Designing a minibinder for a Pyrobaculum RNA-binding domain

The target is an RNA-binding domain-containing protein from Pyrobaculum, possibly a single domain of it.

Target sequence: MRVEAVVEVRLTEDKNKVLKALENVFTPTSIEERRGDTGVVLVATCDGSECLEKMRGAIWRQGIQDAARGVISRGIVGEDTVVFSINKQAAYVGVVSFVTEPGESPLGPITFTVRTRDVRQFLDWLAPRTYRGKVYYQAPPPD

Starting binder, 65 residues: SEEEDEEKLAKILAEVAKPDGTISLKKLVKVLKKKYNKKEARKYLKLFLEIMDEADKEKILKLLD

Computed backbone of the complex, before any changes:
């Protein structure tokens, strides 16, 4: 499994605060900076499901597994790739909040691209379905 | 402390979130005005806006007036 997170740092923003937001939900092993239209773009990557343990923890603590599964499932591309976006202002305080419409995040979102051998197992691991607010099946970490 | 304020804001955001997991700025402002005095509401909204530049923060903070 490989995860890429892309987030803009606008010229008026503090890169360290954007990094805090990213690192509250993601554990990168490499961060590359690229020039963007309105600032710097951070391209952070990591291999393995460990990259998203913080995000999984936030989703479960917030009790939003069903909502997250719904949003993330809409981001499935082909058989091995999932794309979804979250609000970087909420991430700054460790909250996962999805961005589903352009312009909902005035500072731009954090966009995740997940490449995995089994998208279904990834969804079951990250955002399992609940029944009466409880998780009844805990999928093993995806590959 | 800052960590305590972040935890309280996180709970507020979870309460304000729509069923699809998105957050409305308008609803966040309404809930803050209902729950807190102006000083405290300003503190939490400013923390939510922490990444944003100061000029843009001040425009949004005026929504508490």
């Amino acid at each position: 499994m490989r995860v890429e997170a892309v987030v803009e740092v606008r010229l008026t923003e503090d890169k360290n605060k954007v990094l805090k937001a990213l690192e509250n939900v993601f554990t990168p092993t490499s961060i590359e900076e690229r020039r963007g239209d309105t600032g710097v773009v951070l391209v952070a990557t990591c291999d393995g499901s460990e990259c998203l343990e913080k995000m999984r923890g936030a989703i479960w603590r917030q009790g939003i597994q069903d909502a997250a599964r719904g949003v993330i499932s809409r981001g499935i591309v082909g058989e091995d790739t999932v794309v979804f976006s979250i609000n970087k202002q909420a991430a700054y305080v460790g909250v996962v909040s999805f961005v589903t419409e352009p312009g909902e995040s005035p500072l731009g979102p954090i966009t995740f691209t997940v490449r995995t051998r089994d998208v279904r197992q990834f969804l079951d691991w990250l955002a399992p379905r609940t029944y009466r607010g409880k998780v009844y099946y805990q999928a093993p970490p995806p590959d | 402390s800052e960590e305590e304020d972040e935890e309280k804001l996180a709970k507020i955001l979870a309460e304000v979130a729509k069923p699809d997991g998105t957050i409305s700025l308008k609803k966040l402002v309404k809930v803050l005005k209902k729950k807190y005095n102006k000083k405290e509401a300003r503190k939490y909204l400013k923390l939510f806006l922490e990444i944003m530049d100061e000029a843009d923060k001040e425009k949004i903070l005026k929504l508490l007036d």

The target's site combines helical residues, including Lys17, Lys20, Gln89, Tyr92 and Val93, with loop residues such as Thr12 to Asp14, Val95 to Phe98 and Leu107. All structures and outcomes here are computed, not measured. Each design makes one swap in the parent, the best binder so far, and is compared with it.

1. Is E50Y, in the binder's third helix, predicted to strengthen or weaken binding? Result: Predicted to weaken it greatly. Glu50 lies against the target's Tyr92 and Lys17, forming a salt bridge with the lysine. Tyrosine yields no reliable bound structure; lost charge and added bulk are both possible causes.

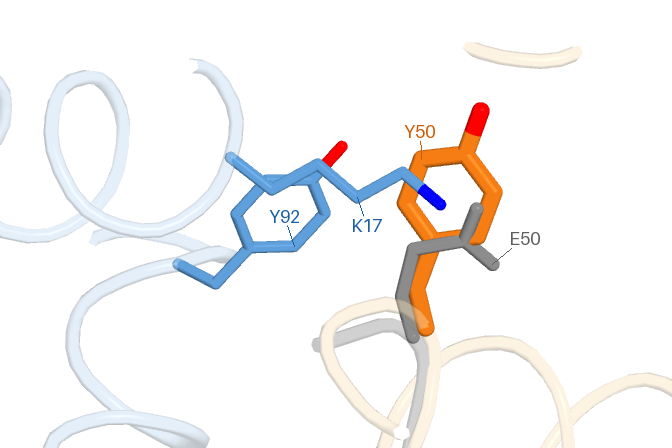
E50Y near the target's Lys17 and Tyr92, with the old side chain gray, the new one orange and target residues blue. Only one of the repeated predictions is pictured each time, with dashes for its possible hydrogen bonds; the description keeps to bonds found in a majority of the models.

2. Is the loop swap M52I likely to hurt the interaction? Result: Yes, it likely hurts badly. Met52 rests against the target's Leu107, while the isoleucine design cannot be placed with confidence. A stiff, branched side chain may fit poorly where flexible methionine sits.

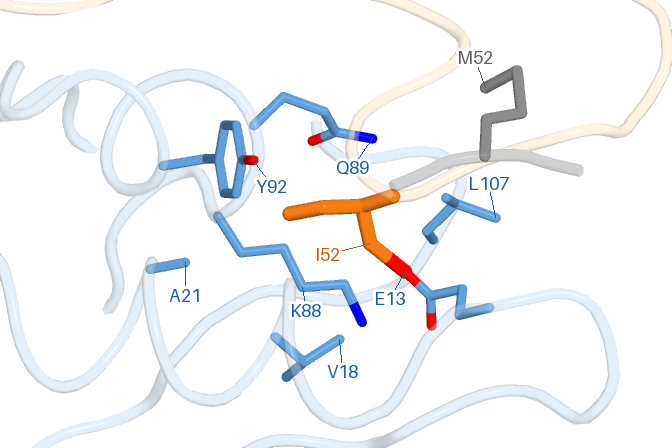
M52I amid the target's Val18, Tyr92 and Leu107.

3. In which direction does the loop swap I23M shift affinity? Result: Upward; affinity likely rises. Ile23 presses on the target's Ser97, whereas methionine only grazes Ser97 and Asn87. The binder's Gly21 loses a hydrogen bond to Ser97, but its Thr22 gains contact with the target's Phe98. An unbranched residue may let the loop settle better. I23M is carried forward.

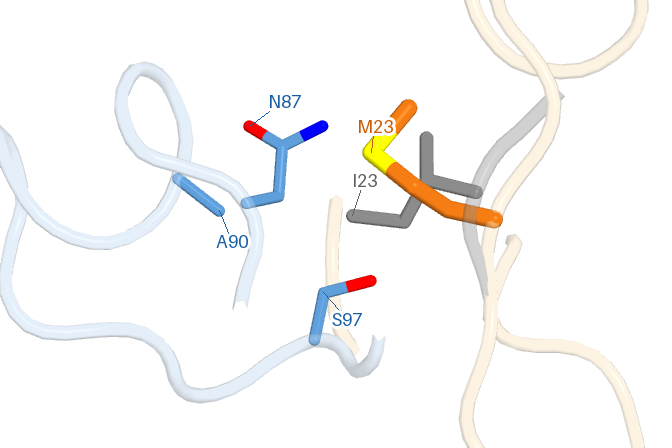
I23M beside the target's Asn87, Ala90 and Ser97.

4. Were the binder to carry L9Y in its first helix, how would it fare? Result: Likely far worse than the parent. Leu9 makes a nonpolar contact with the target's Val93. No credible complex emerges with tyrosine, whose ring may be too large here.

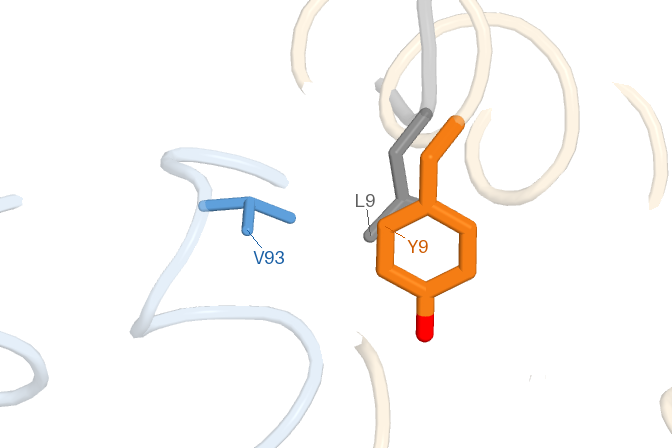
L9Y next to the target's Val93.

5. What is the expected outcome of the loop swap G21L? Result: Probably much diminished binding. Gly21 forms a backbone hydrogen bond with the target's Phe98. Leucine keeps it, adds one to Ser97 and touches Ile64, Ala67 and Phe98, though the binder's Thr22 loses Phe98. These contacts hardly explain the drop; the loop may need glycine's backbone freedom.

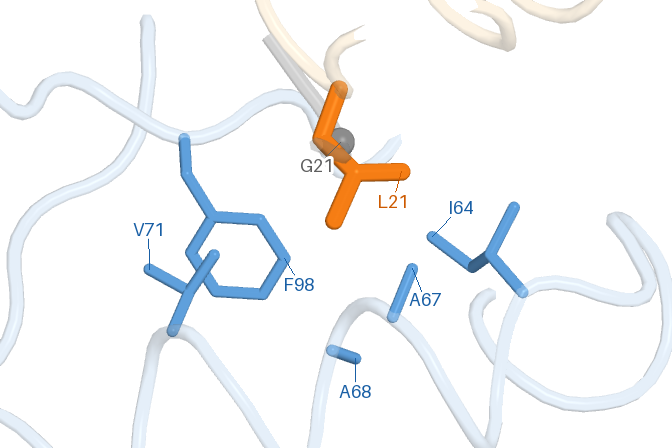
G21L among the target's Ile64, Ala67 and Phe98.

6. Suppose D20N enters the same loop. What happens to binding? Result: It would likely improve. Both side chains merely brush the target's Ala67 and Val71, and a neutral amide may suit these nonpolar neighbors better than a charge. Elsewhere, the binder's Ala10, Met23 and Ile51 gain contact with the target's Val93, Ser97 and Val18, respectively. D20N joins I23M in the parent.

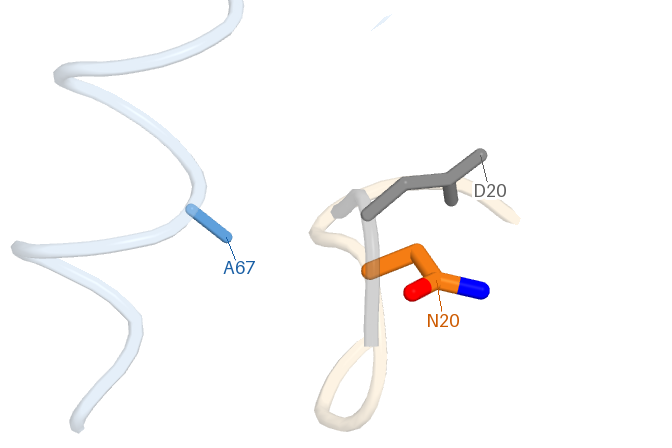
D20N near the target's Ala67.

7. Is the reversion M23I predicted to strengthen or weaken binding? Result: Predicted to weaken it greatly. Both residues touch the target's Ser97 and hydrogen-bond to it through their backbone. Several other contacts shift, and the binder's Thr22 loses the target's Phe98. This mirrors design 3, suggesting that methionine helps position the loop.

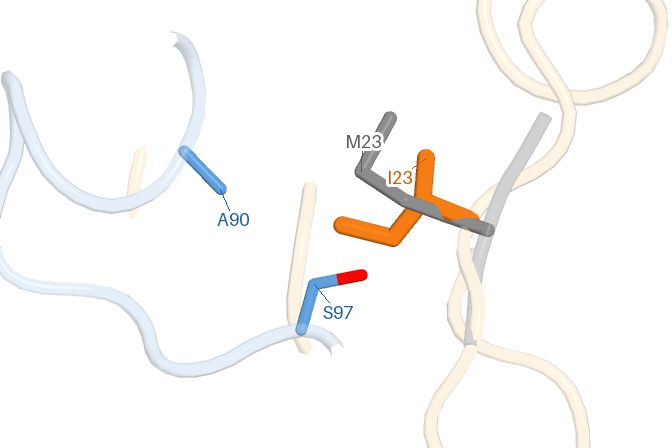
M23I beside the target's Ala90 and Ser97.

8. Is M23F likely to hurt the interaction? Result: Yes, it likely hurts this parent badly. Phenylalanine still meets the target's Ser97 but lacks methionine's backbone hydrogen bond. The binder's Ile51 also trades the target's Lys17 and Val18 for Leu107, so the ring may shift how the binder sits.

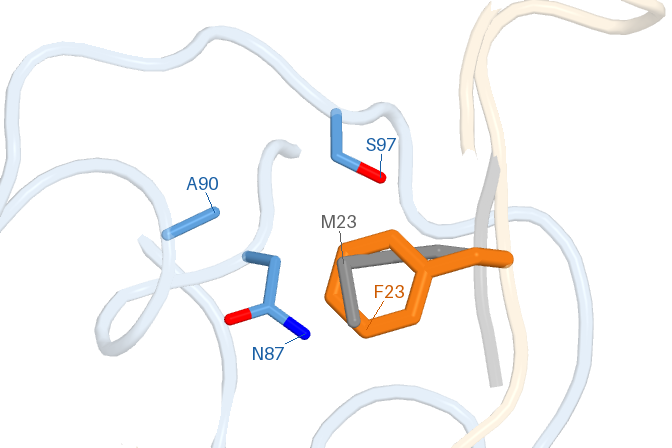
M23F beside the target's Asn87, Ala90 and Ser97.

9. Which way does the loop swap T22L move affinity? Result: Downward; affinity likely drops steeply. Leucine touches the target's Phe98 just as threonine does, but the binder's Met23 stops packing against the target's Ser97, and its Met52 leaves the target's Pro106. The loop's shape may depend on a small, polar residue here.

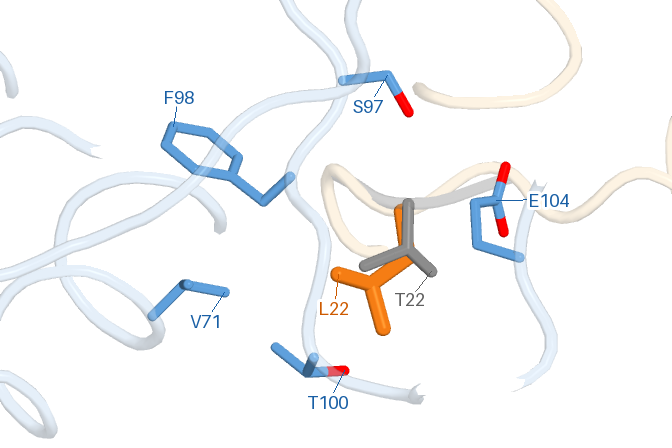
T22L near the target's Ser97, Phe98 and Glu104.

10. How would a binder carrying E6A in its first helix fare? Result: Likely worse than the parent. Glu6 forms a salt bridge with the target's Lys20 and leans on Val93. Alanine loses the bridge and scarcely reaches Val93, and the binder's Ala10, Met23 and Met52 also lose packing. Either charge or length could matter.

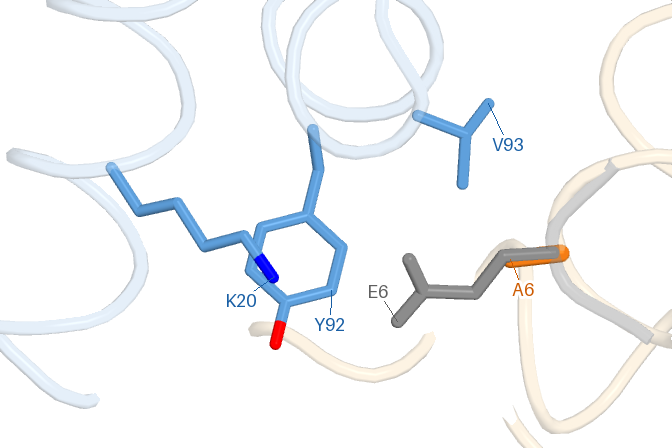
E6A facing the target's Lys20, Tyr92 and Val93.

11. What is the expected outcome of the loop swap N20Y? Result: Probably diminished binding. Like asparagine, tyrosine only skims the target's Ala67 and Val71. Its ring gains nothing visible, and the contacts leave the decline unexplained.

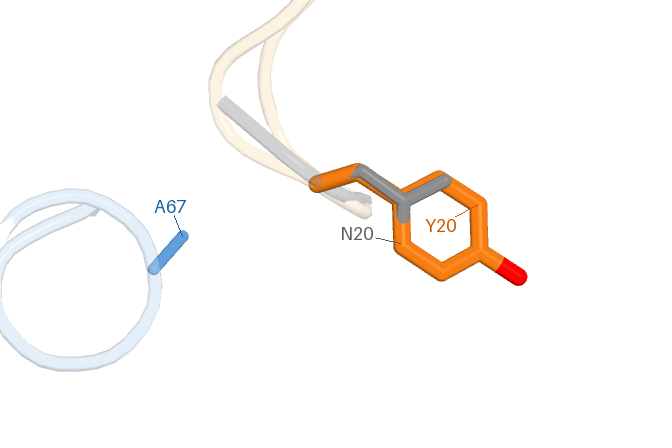
N20Y near the target's Ala67.

12. Suppose the loop swap D53R is introduced. What happens to binding? Result: Probably little change. Asp53 touches the target's Thr12 and shares a backbone hydrogen bond with it; with arginine, the backbone bonds to Lys17 instead. Gains elsewhere, including a hydrogen bond from the binder's Thr22 to the target's Glu104, may offset lost packing. The parent stays.

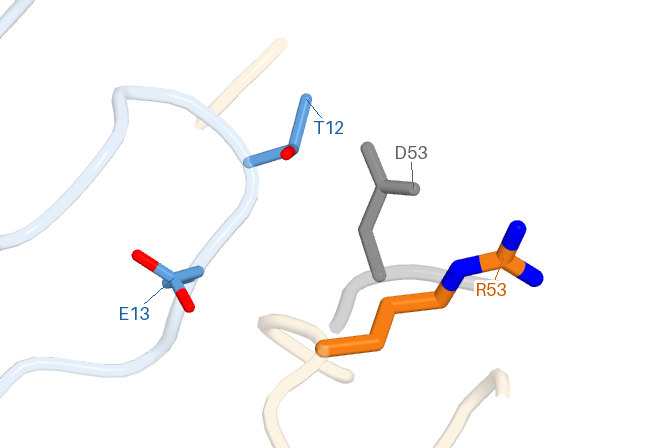
D53R next to the target's Thr12 and Glu13.

13. Is D53E predicted to strengthen or weaken binding? Result: Neither; predicted binding stays about the same. Glutamate likewise exchanges the target's Thr12 for a backbone bond to Lys17, so charge seems unimportant at position 53. The binder's Glu50 loses its salt bridge with no net cost, suggesting that design 1 suffers from more than lost charge. The parent stays.

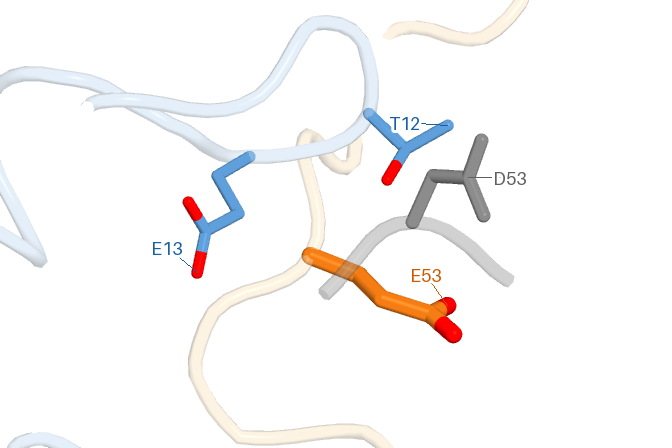
D53E next to the target's Thr12 and Glu13.

14. Is E6M likely to hurt the interaction? Result: No, it probably stays the same. Methionine gives up the salt bridge to the target's Lys20 but keeps Val93 and adds Tyr92. Taken with design 10, this suggests that a long side chain can substitute packing for charge. The parent keeps Glu6.

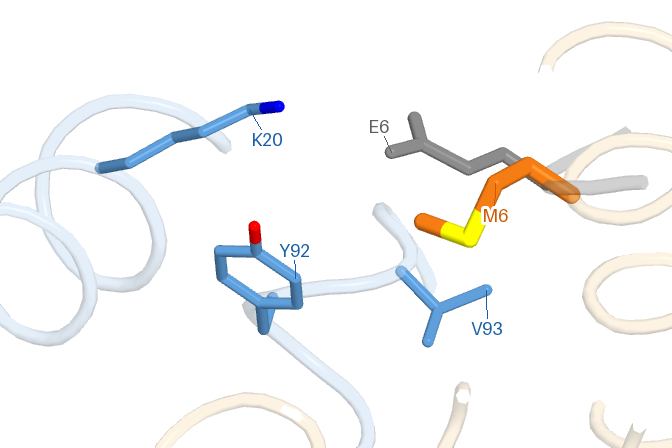
E6M facing the target's Lys20, Tyr92 and Val93.

15. In which direction does the loop swap I51Q shift affinity? Result: Upward; affinity likely rises. Ile51 contacts the target's Glu13, Lys17, Val18, Lys88 and Tyr92, with a backbone bond to Asp14. Glutamine retains Glu13 and Lys17, bonds its side chain to Asp14's backbone and its own backbone to Thr12. The binder's Phe48 also gains a backbone bond to the target's Gln89. Hydrogen bonding seems to suit this polar patch better than broad packing. I51Q is carried forward.

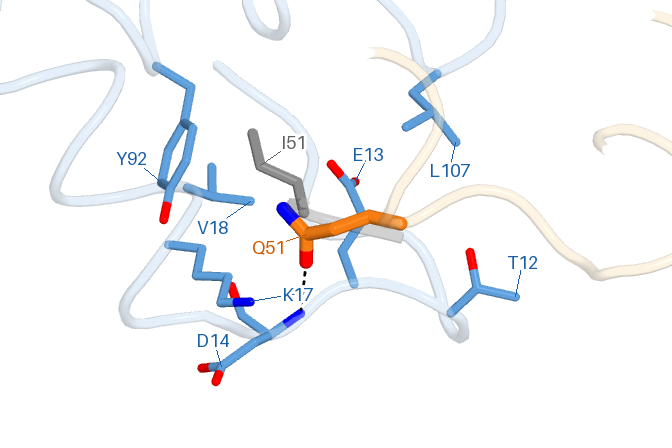
I51Q among the target's Thr12, Glu13, Asp14 and Lys17.

16. With Gln51 in place, how would a binder carrying M23F fare? Result: Likely on par with the parent. Phenylalanine again touches the target's Ser97 without the backbone bond. The binder's Ala14 gains the target's Val95, while its Lys18 loses a hydrogen bond to the target's Gln62. The contrast with design 8 suggests that Gln51 makes the ring tolerable, so that bond to Ser97 seems dispensable here. Met23 stays.

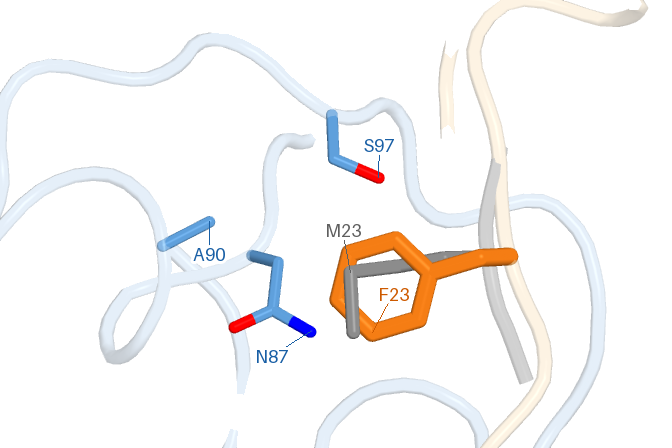
M23F beside the target's Asn87, Ala90 and Ser97.

17. What is the expected outcome of F48H in the third helix? Result: Probably much diminished binding. Phe48 lies against the target's Gln89 and bonds to it through its backbone. Histidine gives no dependable bound structure; its smaller, polar ring may undermine packing at the interface or within the binder.

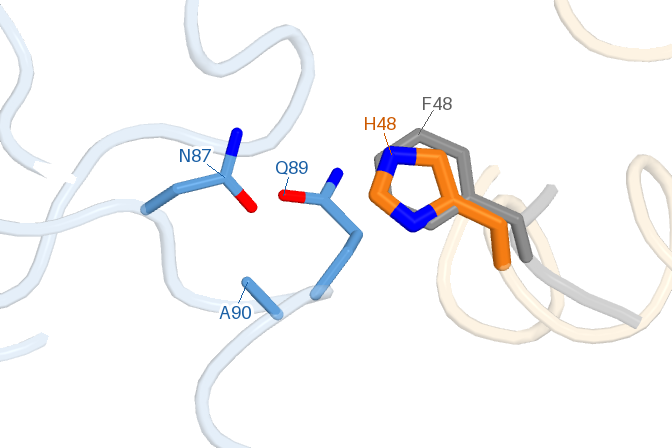
F48H near the target's Asn87, Gln89 and Ala90.

The best design overall is number 15, carrying D20N + I23M + I51Q. It is predicted to bind far better than the starting binder, with a confidently modelled interface.

Final sequence: SEEEDEEKLAKILAEVAKPNGTMSLKKLVKVLKKKYNKKEARKYLKLFLEQMDEADKEKILKLLD

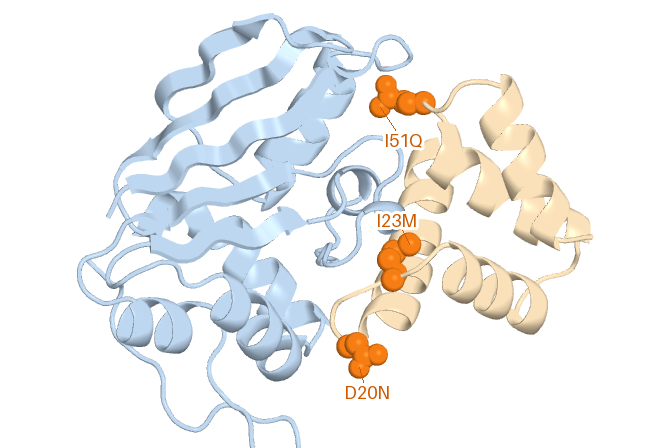
The final complex, target pale blue and binder pale orange, with side chains that differ from the start as orange spheres.

The predictions favor a binder loop that meets the target's Ser97 and Phe98 with glycine at 21, threonine at 22 and flexible methionine at 23, preceded by a small, neutral residue at 20. On the first helix, they favor a long side chain at 6 reaching the target's Val93, leucine retained at 9, and Leu13 against the target's Ala90 and Val95. Further along, they favor phenylalanine at 48 against the target's Gln89, glutamate at 50 by Lys17, hydrogen-bonding glutamine at 51 beside Thr12 to Asp14, and methionine at 52 on Pro106 and Leu107. Position 53 accepts either charge.

The predictions argue against tyrosine at 9, 20 or 50, leucine at 21 or 22, isoleucine at 23 or 52, alanine at 6 and histidine at 48. Phenylalanine at 23 is tolerated only alongside Gln51, and offers no predicted gain.